# Designing a minibinder for a DUF4440 protein

A tyrosine sits in a loop near the C-terminus of the target, a DUF4440 domain-containing protein from Pseudonocardiaceae. It offers a binder an aromatic ring, a hydroxyl and a stretch of backbone, in a site that also includes a strand edge and a helix face.

Target sequence: MLVIAGCDEMPDRDGHDSDVQAPTSSELTTRTEQNDRAAVIEAYDRFWARTHEVPHEPESEWEESMAQVAVDPQLSTTLQGMRFQHEDGVTSYGHVRSRVSEVEIDADEAVVVDCQDASESGQADLDTGERKTVGVERNPIRARMERDTGDGRWKVAEITYPGGEC

Starting minibinder, 81 residues: QEKEKYSYVFRYEKDGETKYLVIDIEKDGDLETEKLSVLDPEEFEKLKPDKSTPTLSEPQVQQILASNHPAFSKLLKKFLN

The two are predicted to dock like this:
Amino acid sequence: MLVIAGCDEMPDRDGHDSDVQAPTSSELTTRTEQNDRAAVIEAYDRFWARTHEVPHEPESEWEESMAQVAVDPQLSTTLQGMRFQHEDGVTSYGHVRSRVSEVEIDADEAVVVDCQDASESGQADLDTGERKTVGVERNPIRARMERDTGDGRWKVAEITYPGGEC
Amino acid sequence: QEKEKYSYVFRYEKDGETKYLVIDIEKDGDLETEKLSVLDPEEFEKLKPDKSTPTLSEPQVQQILASNHPAFSKLLKKFLN
């Protein structure tokens, strides 16, 4: 709001006199989106890495460990799956590699689309280590991500398997 | 000697929508390669299904989906037996 008090000169909102200028709204939005995108992908990759590591930790630590990378419903689903596998006498081996093709972010939610390489992972006998299964090299995955209000970290909220080819 | 290919297919309901859990299996000797998919009815019809599809509850499906590991056939047998 400009105020004129008996003088013809009005102060303008003019940044010409400053050599230092704050980034524009567009520039700040772009940098924030790039930072958020990287954080989402990192959290997505960490979820998969932990699903192959946590089953080898003491079971009393599983919930705390997985809560660092997942929220419900995925947290509860993954924990139950790990318990179910151990009851069947199997465990995970190897690792997966992501090939993320899309990340869409809307506030504290995001969607990741991945053509995952699971060909170096699978299930093995818990007692003998004999490998029983192996994953496919190109596995379409969609992940719904949420920023956890409790610690501000991105986490996996739901994994889905669209099928088809990628 | 020869690779075996087969699939398990189950119908379930999620949020009022019909979904299909498809588990594609290829056995090559002692090792199984498994791929898991969840399809909507339009996608499922492209597979030209020729038999009725057994139903699982959503919680049963979520337990199968709990791991992105190809051993779902062992987990599935627990629910079918």

All structures and effects on binding here are computed, not measured. Each design adds two binder mutations to the template, meaning the best design so far, and is compared with it.

## Strand 3 and its surroundings

Design 1 combines L31A and E43I. In binder strand 3, L31 rests against target R131, K132 and T133, while E43 in helix 1 has no steady contact. With these mutations, the binder is predicted to bind far less tightly, and it cannot be placed reliably. Alanine may strip away useful nonpolar surface, though E43I could also contribute.

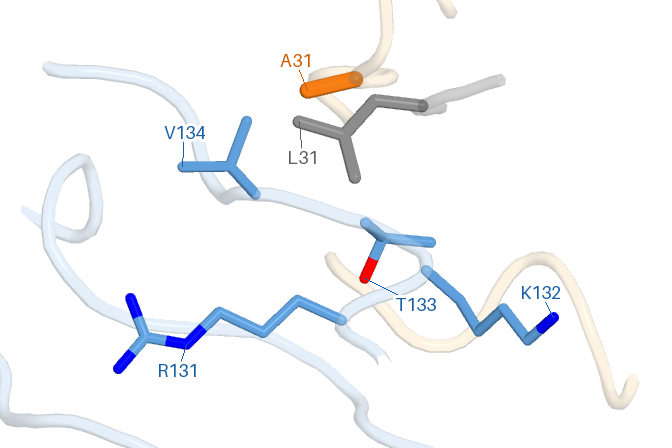
L31A beside target R131 to V134, with the old side chain gray, the new one orange and target residues blue. The close-ups each come from a single predicted structure, whose polar contacts are dashed; the discussion ignores those that don't recur across predictions.

Design 2 carries S37L and K78R. Strand residue S37 grazes target Y161 and G163, and K78 in helix 3 forms a salt bridge with target E87. What the pair does is reduce predicted binding, leaving the pose uncertain. Arginine keeps the charge, so crowding by leucine is a plausible but unproven cause.

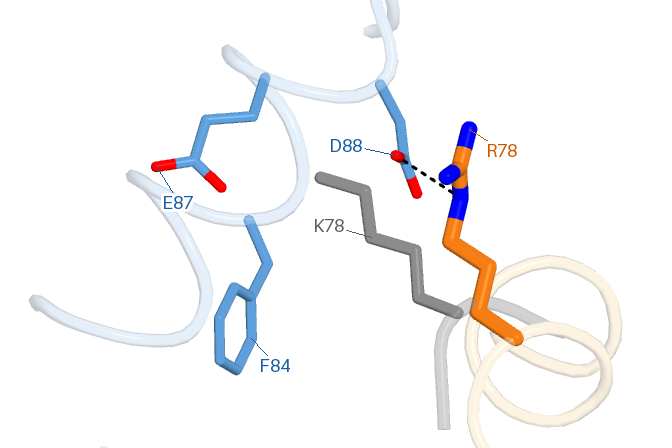
K78R with target F84, E87 and D88.

Consider D30E and T33I in design 3. Loop residue D30 brushes target K132, and strand residue T33 lies against target V136. Modelled binding worsens sharply. Both side chains grow, perhaps beyond the available room, but no dependable pose emerges to check this.

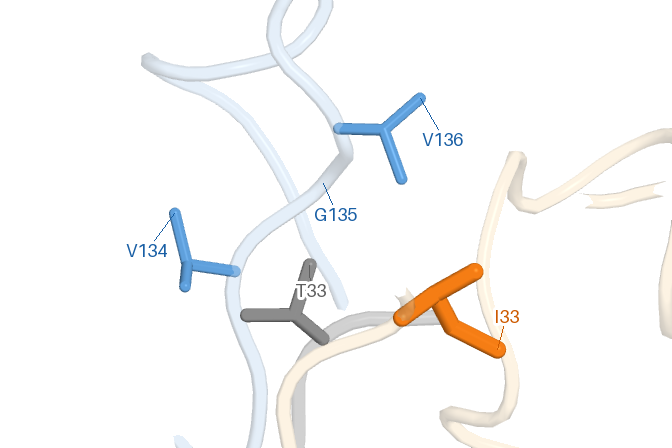
T33I with target V134, G135 and V136.

Design 4 tries V38W and L75N. V38 makes a backbone hydrogen bond with target Y161, and L75 in helix 3 leans on target F84. The computed verdict is destabilizing for binding. W38 only skims target Y161 and P162, and N75 only skims target D88. The binder's K14 also loses its salt bridge to target E158, and its K35 leaves target V136. Tryptophan may disrupt the backbone pairing, while polar asparagine is a poor partner for phenylalanine.

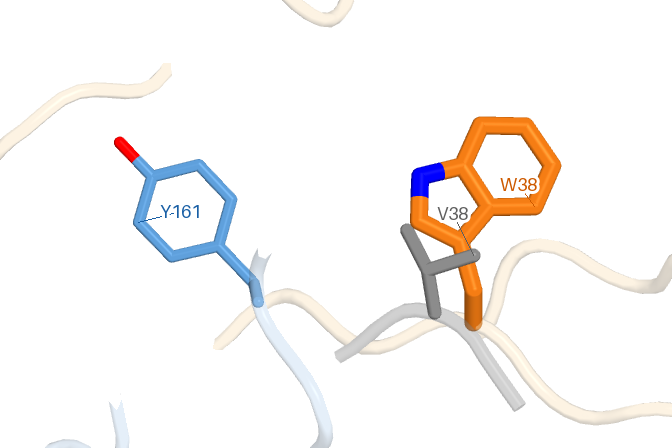
V38W with target Y161.

Design 5 pairs L31A with S37G, changing the leucine on target R131 to T133 and the serine near target Y161 and G163. With both shortened, the model binds much less tightly and has no trustworthy pose. L31A has now fared badly with two different partners, although glycine could also loosen the strand.

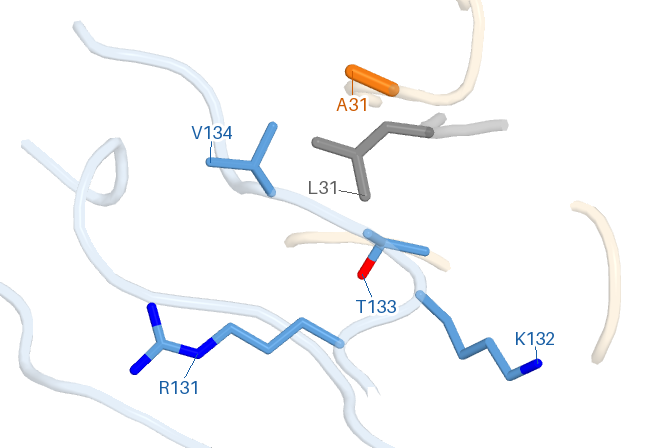
L31A with target R131, K132, T133 and V134.

Design 6 introduces L31N and L75R, replacing the leucines on target R131 to T133 and on target F84. These polar substitutions greatly reduce expected binding, and the binder's position is again unresolved. Every replacement of L31 has come with a large loss, suggesting a need for hydrophobic bulk, though none is tested alone.

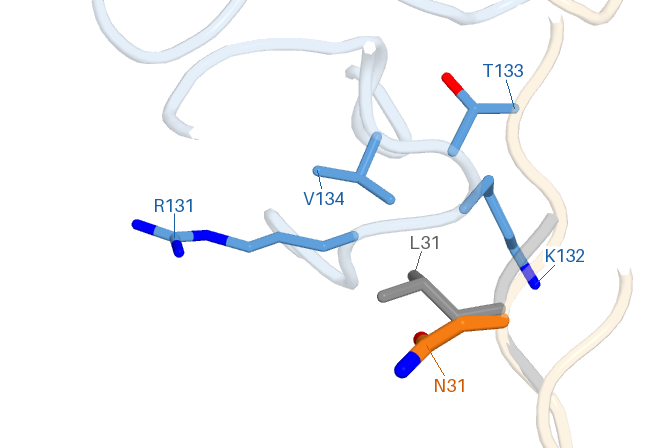
L31N laid onto the template's pose, with target R131 to V134.

Next consider design 7, L39R with E43M. Strand residue L39 lightly touches target P162 and G163, and E43 makes no lasting contact. Predicted binding falls steeply, with no reliable pose. Such sparse contacts do not explain the loss. E43 also changes in design 1, so it may matter to the binder's own fold.

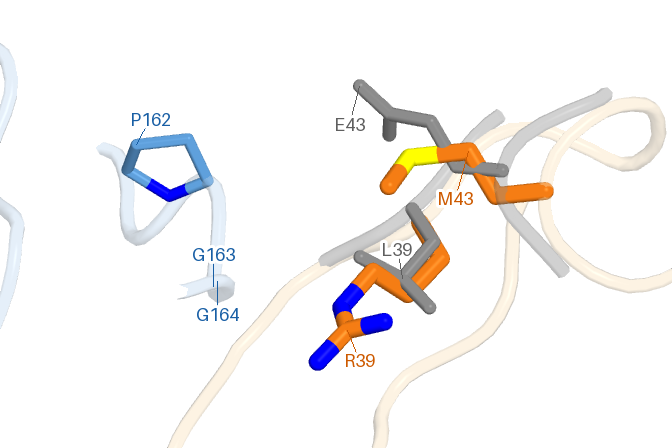
L39R and E43M, with target P162, G163 and G164.

## Helix 2 and the following loop

Design 8 changes binder helix 2 with P59E and Q63I. P59 has no steady partner, and Q63 just reaches target Q80. The modelled effect on binding is stabilizing, and this becomes the template. I63 now sits against target F84, while E59 stays clear and binder L36 loses contact with target Y161. Isoleucine on an aromatic ring is a likely source of the gain, but removing a helix proline may help too.

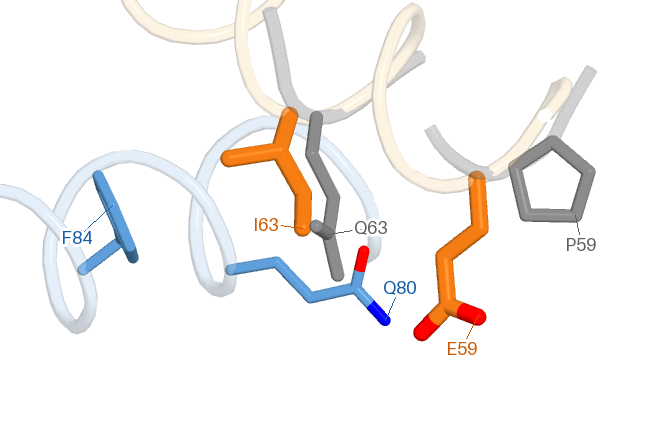
Q63I and P59E, with target Q80 and F84.

Design 9 brings E34Y and A66L. Strand residue E34 has a backbone hydrogen bond to target V134, and A66 in helix 2 meets target T77. With these mutations, the computed complex is less tightly bound. Y34 contacts target T133 in place of that bond, and L66 reaches target G81 as well as T77. The added bulk may hold the surfaces apart.

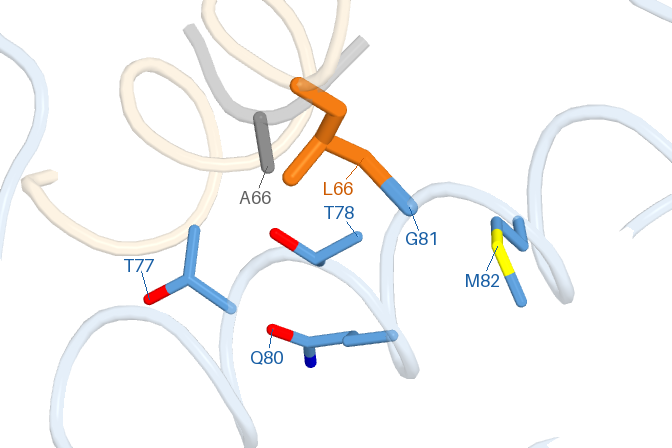
A66L with target T77, T78, Q80, G81 and M82.

Design 10 combines S37A and P70G. S37 grazes target Y161 and G163, and loop residue P70 grazes target Q123 and T133. What they do together is boost predicted binding, so both are carried forward. Their contacts stay light, with A37 also brushing target P162. Binder H69 gains a backbone hydrogen bond to target T133, although binder D30 approaches the like charge of target E130. Glycine may let the loop settle, and alanine may fit where leucine and glycine do not.

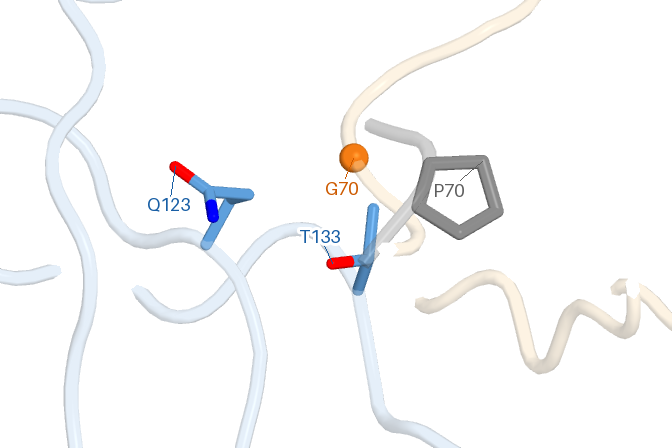
P70G with target Q123 and T133.

## Backbone pairing along strand 3

Consider D28E and V38T in design 11. D28 in strand 2 has no regular contact, and V38 pairs with the backbone of target Y161. Expected binding is about unchanged, so the template stays. E28 remains free, T38 keeps the pairing and adds a hydrogen bond to that backbone, and binder H69 meets target G135. Threonine's valine-like shape probably explains the tolerance.

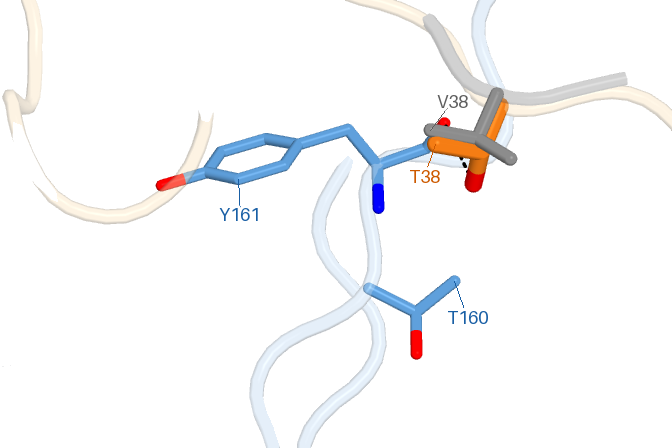
V38T with target T160 and Y161.

Design 12 tests T33S and V38I. T33 now lies against target V134 and V136, and V38 is still paired with target Y161. The prediction is weaker binding. I38 keeps its bond, but S33 retains only target V134, and binder E34 loses its backbone bond there. New contacts from binder K35 to target P140 and binder H69 to target Q116 do not compensate. Threonine's methyl may be missed, or isoleucine may be too large.

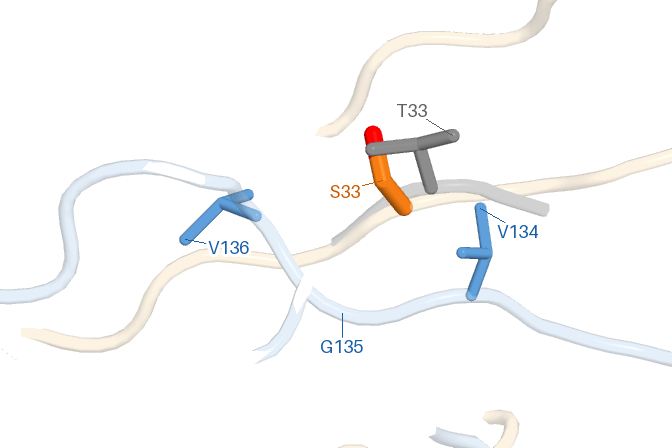
T33S with target V134, G135 and V136.

Design 13 carries E34D and L39Y, altering the residue bonded to target V134 and the one brushing target P162. With these, the binder is modelled to bind about as tightly, and neither is kept. D34 only skims target V134 and V136, and Y39 skims target P162 to G164. Binder L31 leaves target R131, D30 moves away from target E130, and H69 meets target G135. The backbone bond at position 34 seems dispensable.

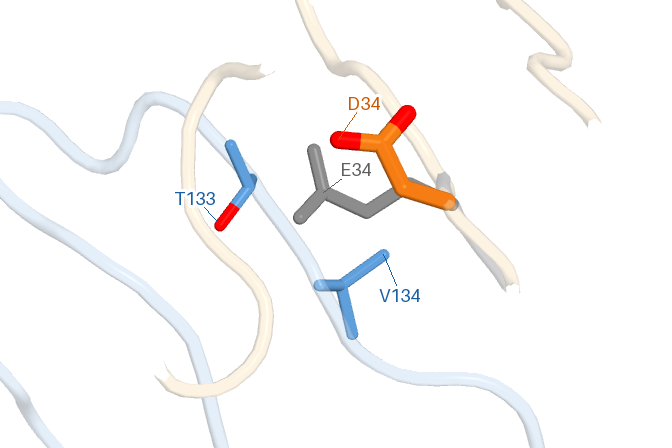
E34D with target T133 and V134.

## The helix face and the strand together

Design 14 makes L36M and I63D. In this template, L36 rests on target Y161, and I63 on target Q80 and F84. The pair cuts computed binding drastically. M36 only brushes target Y161 and G163, and D63 leaves F84, hardly reaching Q80. Binder E34 and K35 also lose their holds on target V134 and V136. A short, charged side chain probably suits the phenylalanine poorly, though methionine may share the blame.

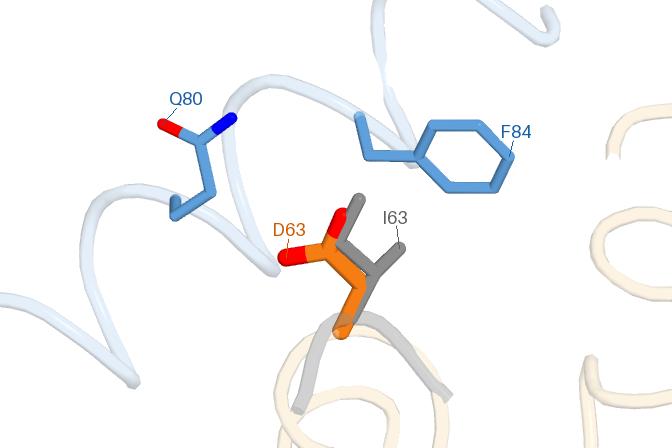
I63D with target Q80 and F84.

Now consider design 15, E34P with S67L. E34 bonds to the backbone of target V134, while S67 in helix 2 touches target Q85 and makes backbone hydrogen bonds to it and target Q123. Predicted binding improves, making this the template. P34 lies against target T133, and L67 against target F84 and Q85. Binder Q62 and N68 gain hydrogen bonds to target T77 and Y161, respectively, and H69 meets target G135, while K74 leaves target D88. Extra hydrophobic cover on F84 may outweigh the lost bonds, and proline may stiffen the strand.

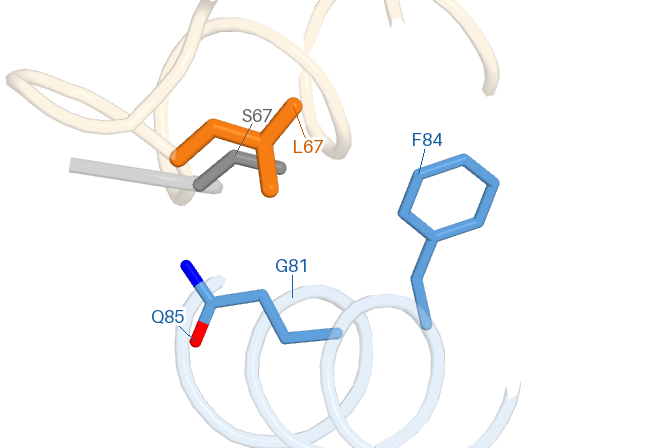
S67L with target G81, F84 and Q85.

Design 16 uses E2P and L36P. E2 has no steady contact near the N-terminus, and L36 lies on target Y161. The calculated effect on binding is neutral, so the template stands. P2 stays free and P36 keeps the tyrosine contact, although binder Q62 loses its bond to target T77. Proline's ring seems to supply enough nonpolar surface.

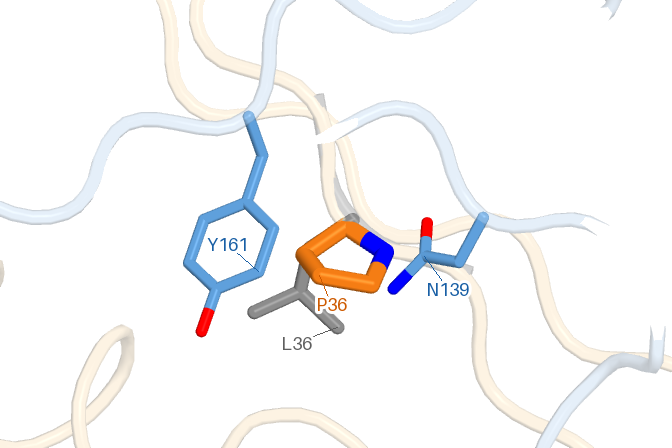
L36P with target N139 and Y161.

Design 17 has Q62E and L67M in helix 2. Q62 hydrogen-bonds to target T77, and L67 covers target F84 and Q85. With these mutations, the binder is expected to bind just as tightly, and the template is retained. M67 keeps both contacts, but E62 only grazes T77. Binder P34, L36 and H69 lose contact with target T133, Y161 and A118, respectively. Methionine apparently stands in for leucine, and the T77 bond looks optional.

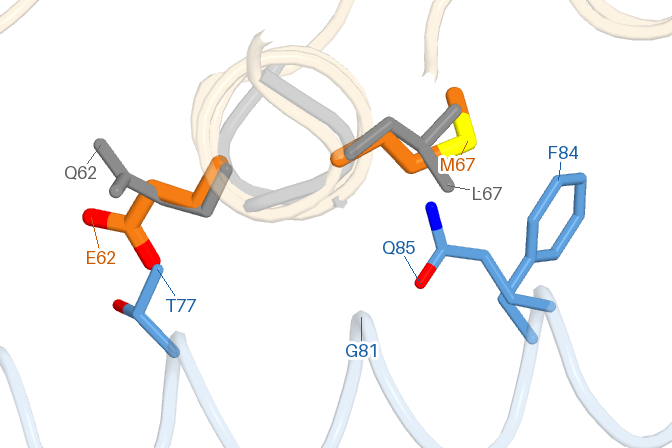
L67M and Q62E, with target T77, G81, F84 and Q85.

## The whole interface

The best overall is design 15, carrying E34P, S37A, P59E, Q63I, S67L and P70G. It has a confidently modelled interface and is predicted to bind far better than the start.

Final sequence: QEKEKYSYVFRYEKDGETKYLVIDIEKDGDLETPKLAVLDPEEFEKLKPDKSTPTLSEEQVQIILALNHGAFSKLLKKFLN

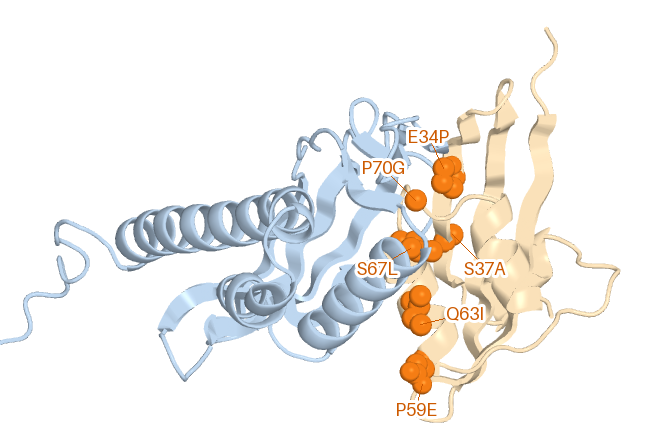
The final complex, with the target pale blue, the binder pale orange and side chains that differ from the start as orange spheres.

Since mutations always come in pairs, individual preferences remain inferences. The predictions favor hydrophobic cover on target F84, with isoleucine at binder position 63, leucine or methionine at 67, and L75 and F79 alongside. They favor retaining binder L31 and T33 along target R131 to V136, where E32 supplies backbone pairing. Around target Y161, they favor leucine or proline at binder position 36, alanine at 37, and valine or threonine at 38. Binder G70 may help H69 reach target T133, and binder K14 and K78 bridge to target E158 and D88.

The predictions disfavor small or polar replacements for binder L31, polar or charged residues at 63 and 75, and, less certainly, extra bulk at 37, 38 and 66.